# Refining a minibinder against chloramphenicol acetyltransferase

An arginine, long and positively charged, stands beside a patch of leucines and isoleucines on a mostly helical face of chloramphenicol acetyltransferase from Gammaproteobacteria. This face is the target site for a 69-residue minibinder. All structures and binding effects here come from computer prediction, not laboratory measurement.

Target sequence: MTKIYLVLFLILKKLKVNEFESSILRRLFFNITGTEVGLYSYGCFDLVRIPPNTRIGRYCSFSRSCVFLNANHPLEEVSLHPYFYNAALGYVQKDRVKRTHFDVEDDVWIGHNATILASCSKIGRGAVIAAGAVVTKDVPPYAVVAGVPAKILKYRFDANKQAKIEASEWWLKDKYSNIKKFLGK

Starting binder: NQFDGMTDADFLEELDIIRQVIAEIQRRIAFREDNALGSSPMLNAFLRIAQAAFREASRGLRRSQLGLN

Folding the sequences together gives this model.
Amino acid sequence: MTKIYLVLFLILKKLKVNEFESSILRRLFFNITGTEVGLYSYGCFDLVRIPPNTRIGRYCSFSRSCVFLNANHPLEEVSLHPYFYNAALGYVQKDRVKRTHFDVEDDVWIGHNATILASCSKIGRGAVIAAGAVVTKDVPPYAVVAGVPAKILKYRFDANKQAKIEASEWWLKDKYSNIKKFLGK
Amino acid sequence: NQFDGMTDADFLEELDIIRQVIAEIQRRIAFREDNALGSSPMLNAFLRIAQAAFREASRGLRRSQLGLN
């Protein structure tokens, strides 16, 4: 089952189906990886850059070059080599390092060459990860973070505007509703 | 056996997924025909792969419905 889903997924990727809206791409990606991707999000249907069992909200913009790293090599062991911790290599029966999971909320923008480390578990709604950033901890909603290690440069909105945006729940609405609301169409 | 432990519902879900992939490939073949872009060996190969997968899953469903899996 998983083998055929992988083949079908790769076919769809080669065909460059519309990532914003493709339900079949989302179904295949979920069946292969356990990763949920909300409607209108793009750039995150990648088997290498996006770890399994990730949650990705709606309207997210992922650069093609961002990467999430869900584990560290074991600094406390004599050897750092995967032979001694990765069960897939056949020398241990079970993985011996913890693999983390990521929750990327709605309307997150992850810039070119950004790296999200295992010490980050959540990127808040509306956050911006600047190009080249190395994110080492959770990112609050609407924060703009940059650098290595990434630090908060600013918030996009003051508290009152952020509360109004949150109350609107706009990311739960379809593109037509939001286009009408935001662009007057 | 890739079908071991699958219920009828599991086979139906797999068939629905494969059917939708076939439809996506067929739309692109039809687009090329409508625009005189010629055949695509890549699209034809993908279609054959997806259709073969559909036949395998269809056989799996039939065996499951007959209690032979």

Each trial makes one change to the best design so far, called the parent, and is compared with it.

## 1. Q to L at position 20

Q20, on the binder's first helix, rests against the target's I24. With L in its place, the binder is predicted to hold the target about as tightly as before, so the parent stays.

Leucine meets the same I24, while binder I17 loses touch with that residue and binder E24 with target L12. A greasier side chain seems to bring no net benefit here.

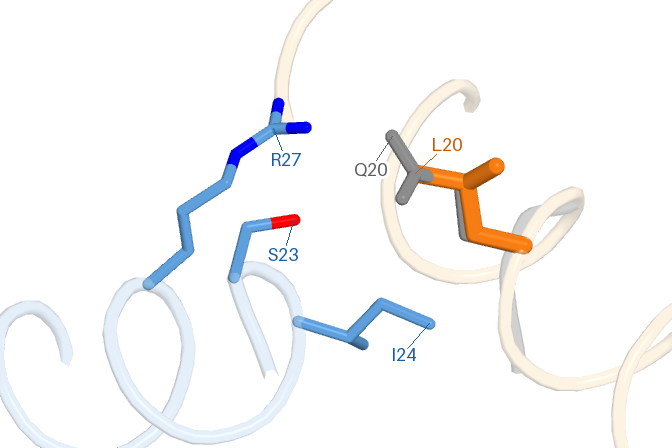
Q to L at position 20 near target S23, I24 and R27, with the old side chain gray, the new one orange and target residues blue. Each close-up shows one of several predicted models, with close polar atoms joined by dashes; the text goes by what most predictions agree on, which may be fewer bonds.

## 2. E to M at position 14

E14, also on the first helix, lies against target Y5. With M there, predicted affinity is greatly improved, and this design becomes the parent.

Methionine keeps Y5 and reaches target T2 and I4. Binder Q2 now meets T2 and hydrogen-bonds to the backbone of target K3 and I4, although binder E24 leaves target L12. A flexible, nonpolar side chain probably suits this spot better than a charge, and may help settle the two chains' N-terminal ends together.

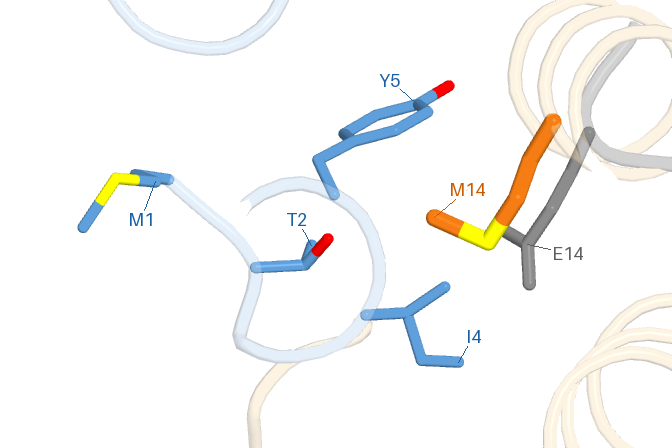
E to M at position 14, with target M1, T2, I4 and Y5.

## 3. M to E at position 42

M42, on the binder's second helix, touches target K14. If it becomes E, modelled binding is better, and the change is carried forward.

Glutamate also lies against K14. No salt bridge appears, so the contacts alone do not explain the gain, though a negative charge near lysine is plausibly favorable.

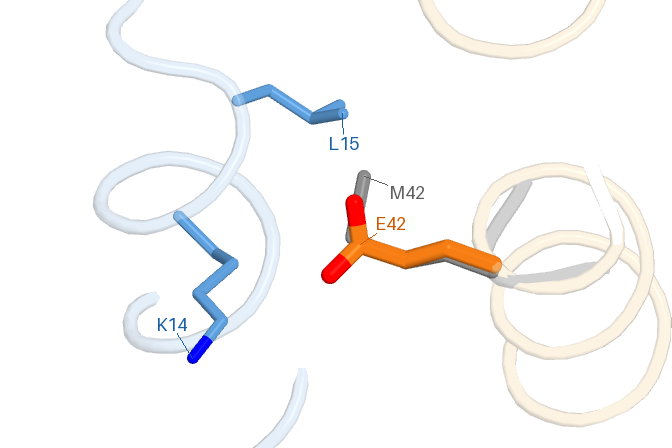
M to E at position 42, with target K14 and L15.

## 4. E to Y at position 13

E13, on the first helix, forms a salt bridge with target R27. Changing it to Y brings a large predicted impairment of binding, and the parent is kept.

Tyrosine leans on R27 and hydrogen-bonds to target N31. These contacts apparently cannot make up for the lost pairing of opposite charges.

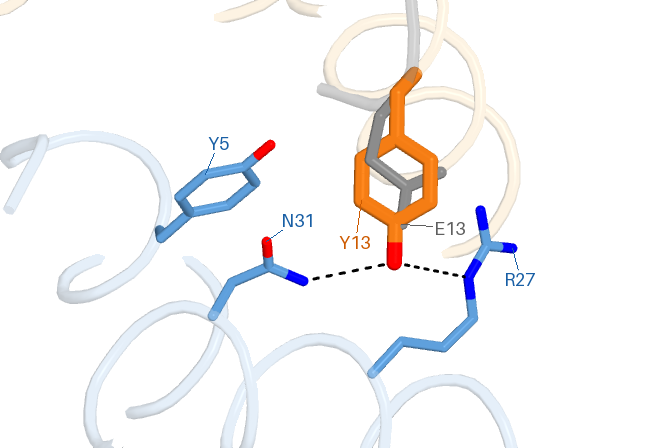
E to Y at position 13, with target Y5, R27 and N31.

## 5. F to W at position 46

F46, on the second helix, sits against target I11, K14 and L15. The prediction for W suggests little effect on affinity, so F stays.

Tryptophan covers the same residues. The site seems to have room for a larger ring without rewarding it.

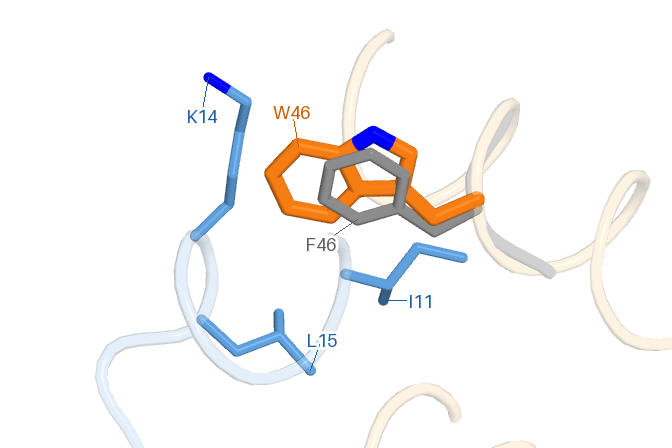
F to W at position 46, with target I11, K14 and L15.

## 6. R to Y at position 28

Binder R28, on the first helix, rests on target L15 and hydrogen-bonds to its backbone. Relative to the parent, Y makes a poorer predicted binder and is dropped.

Tyrosine still touches L15, and binder I25 picks up target I11, but the hydrogen bond is gone. Arginine's flexible reach and hydrogen-bond donors probably serve this backbone better than a rigid ring.

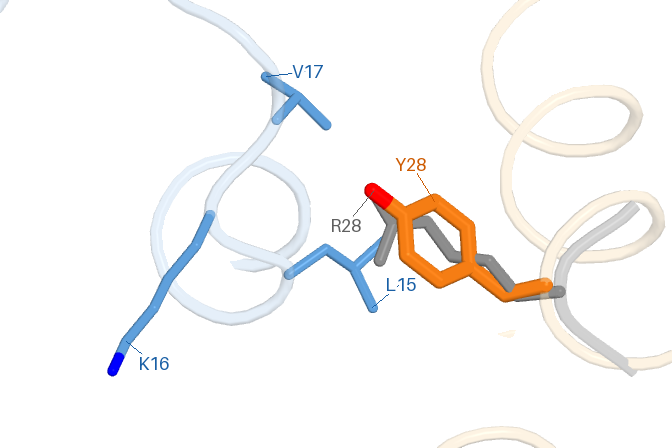
R to Y at position 28, with target L15, K16 and V17.

## 7. F to Y at position 46

The parent's F46 contacts target I11, K14 and L15. With Y there, the binder is expected to bind about as tightly, and the parent stands.

Tyrosine keeps those contacts, and its hydroxyl finds no hydrogen-bond partner on the target, which may be why little changes.

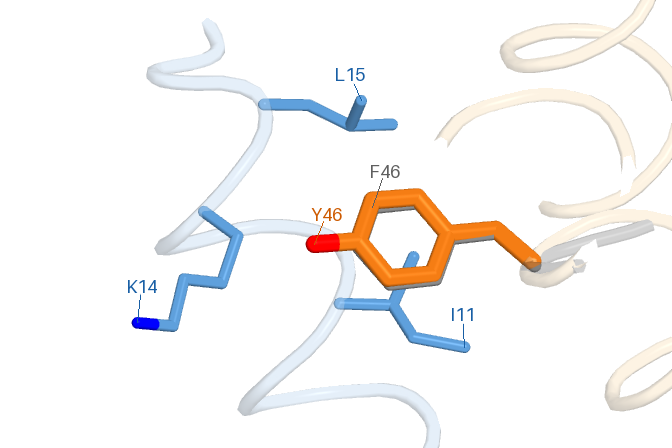
F to Y at position 46, with target I11, K14 and L15.

## 8. M to E at position 14

Binder M14 lies against target T2, I4 and Y5. With the original E restored, computed affinity is severely compromised, so M remains.

Glutamate touches target M1 and Y5 but not T2 or I4. Binder Q2 loses its contact with T2 and its hydrogen bonds to the target backbone. This mirrors trial 2 and supports the idea that methionine helps organize this end of the interface.

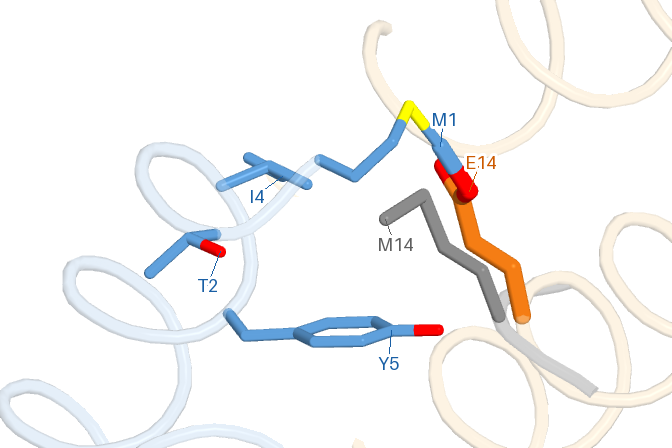
M to E at position 14, with target M1, T2, I4 and Y5.

## 9. E to R at position 13

The parent's E13 pairs with target R27. If it becomes R, binding is predicted to be much poorer, and the change is discarded.

The new arginine only grazes target Y5 and R27. Like charges may repel, but neutral tyrosine also fared badly, so the missing salt bridge is the likelier common cause.

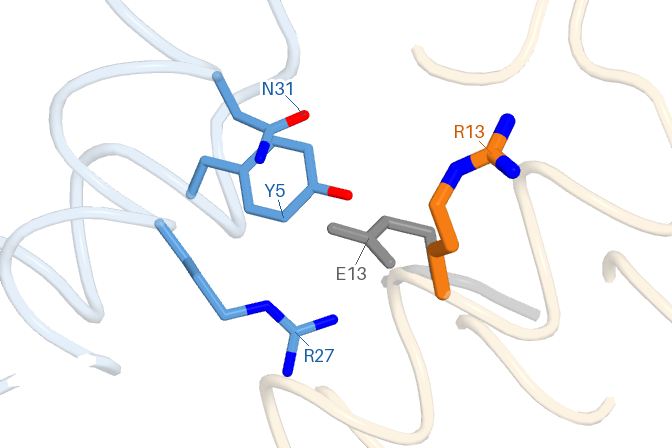
E to R at position 13, with target Y5, R27 and N31.

## 10. F to M at position 46

The ring of binder F46 covers target I11, K14 and L15. Changing it to M has no net effect on modelled binding, and F is retained.

Methionine meets the same residues. Nearby, binder I25 gains target I11 and binder E56 gains target I4, while binder I18 loses target L8 and binder I49 loses I11. With W, Y and M all comparable to F, a sizeable, mostly nonpolar side chain seems sufficient, aromatic or not.

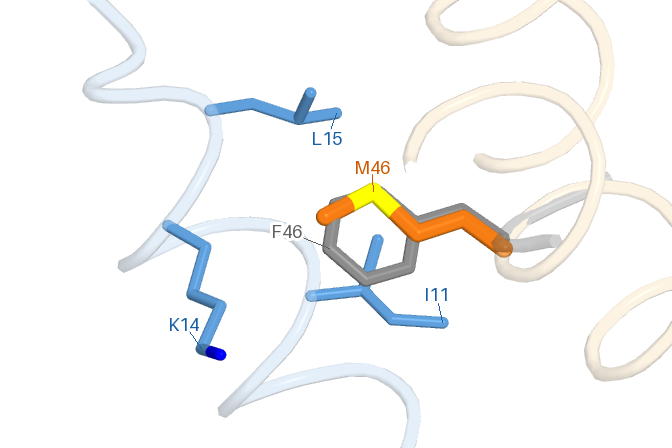
F to M at position 46, with target I11, K14 and L15.

## 11. I to M at position 18

I18, on the first helix, nestles against target I4 and L8. The prediction for M points to a large loss of affinity, so the parent holds.

Methionine touches both residues, but binder Q2 loses its hydrogen bonds to the target backbone and binder I49 leaves target I11. Isoleucine's compact, branched shape may set a spacing on which those contacts depend.

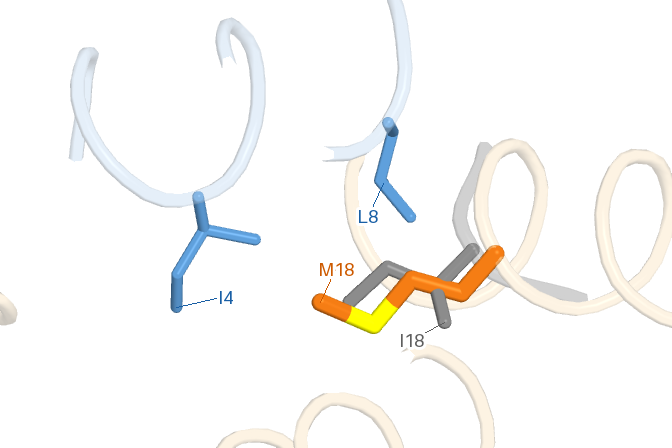
I to M at position 18, with target I4 and L8.

## 12. Q to Y at position 2

Q2, in the binder's N-terminal loop, touches target T2 and I4 and hydrogen-bonds to the backbone of K3 and I4. Against the parent, Y gives a weaker predicted binder and is not kept.

The tyrosine is left with a backbone-to-backbone hydrogen bond to target M1. Glutamine's slim amide probably fits the exposed backbone at the start of the target helix in a way the ring cannot.

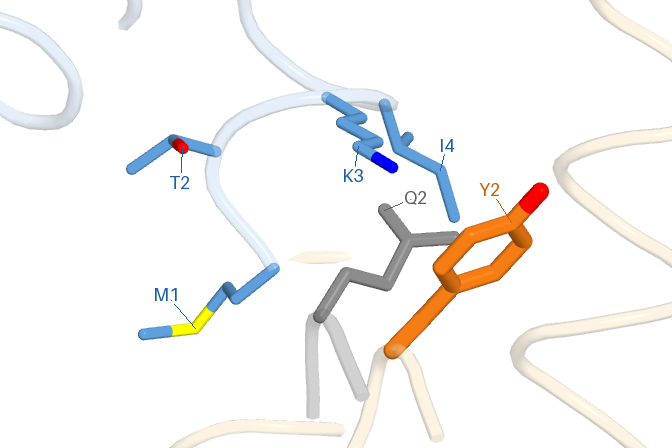
Q to Y at position 2, with target M1, T2, K3 and I4.

## 13. I to A at position 17

Binder I17, on the first helix, sits among target Y5, I24, R27 and L28. With A there, the binder is expected to bind far less tightly, and I stays.

Alanine merely brushes those residues and target L8. Binder E13 trades its salt bridge with R27 for a hydrogen bond involving backbone, and contact with target I11 passes from binder I49 to I25. The small side chain likely leaves a hollow and unsettles its neighbors.

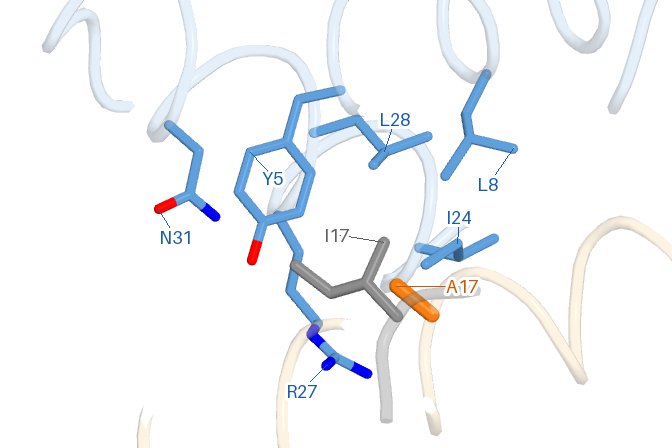
I to A at position 17, with target Y5, L8, I24, R27, L28 and N31.

## 14. D to E at position 16

D16, on the first helix, also forms a salt bridge with target R27. With E, predicted affinity is compromised, so the parent is unchanged.

Glutamate hardly reaches R27, and binder E13 loses its own bridge while gaining a hydrogen bond to target N31. The charge is the same, so the extra length probably spoils the arrangement around the arginine.

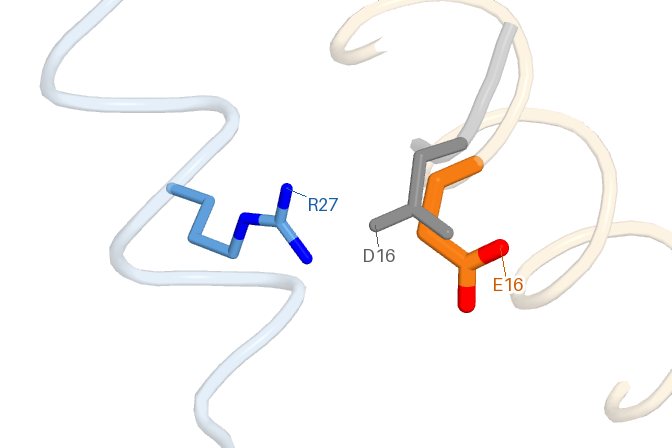
D to E at position 16, with target R27.

## 15. E to V at position 24

Binder E24, on the first helix, touches target V17. If it becomes V, computed binding is comparable, and E is kept.

Valine makes only glancing contact with target L12, L15, V17 and I24. It may be too short to profit from these nonpolar neighbors.

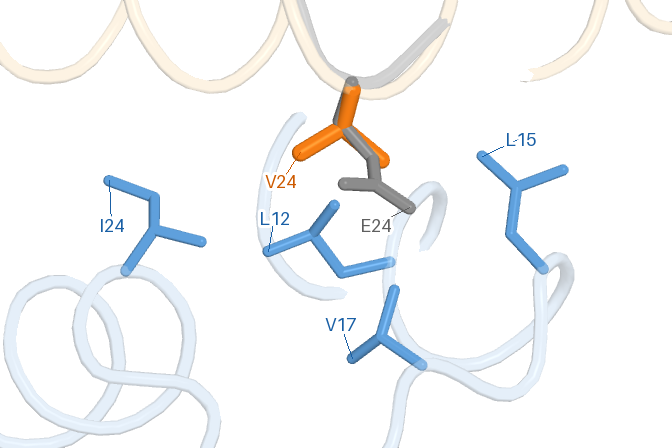
E to V at position 24, with target L12, L15, V17 and I24.

## What this target wants from a binder

The best design, from trial 3, carries E to M at position 14 and M to E at position 42. It is predicted to bind far better than the start, with a confidently modelled interface.

Final binder: NQFDGMTDADFLEMLDIIRQVIAEIQRRIAFREDNALGSSPELNAFLRIAQAAFREASRGLRRSQLGLN

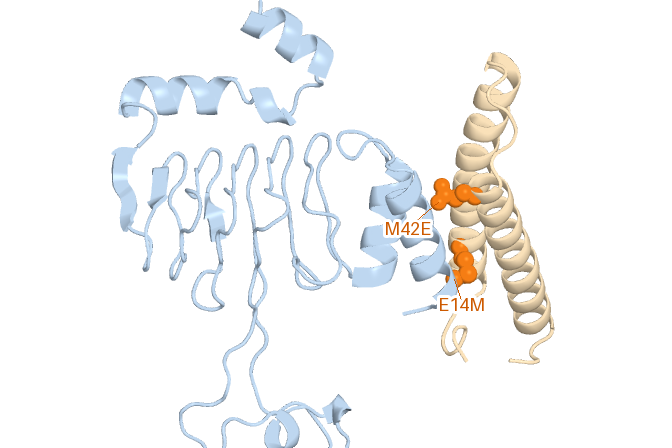
The final complex, with the target pale blue, the binder pale orange and the side chains that differ from the start as orange spheres.

The predictions favor a fitted nonpolar core on the binder's first helix: M14 against target T2, I4 and Y5, I17 among target Y5, I24, R27 and L28, and I18 against target I4 and L8. Around it they favor specific polar partners: binder E13 and D16 for target R27, binder Q2 and R28 for the target backbone, and binder E42 beside target K14.

Binder position 46 accepts several large, mostly nonpolar side chains, and the changes tried at 20 and 24 make little predicted difference. The predictions weigh against glutamate at 14, shrinking 17, methionine at 18, removing the acid at 13, lengthening the one at 16, and tyrosine at 2 or 28.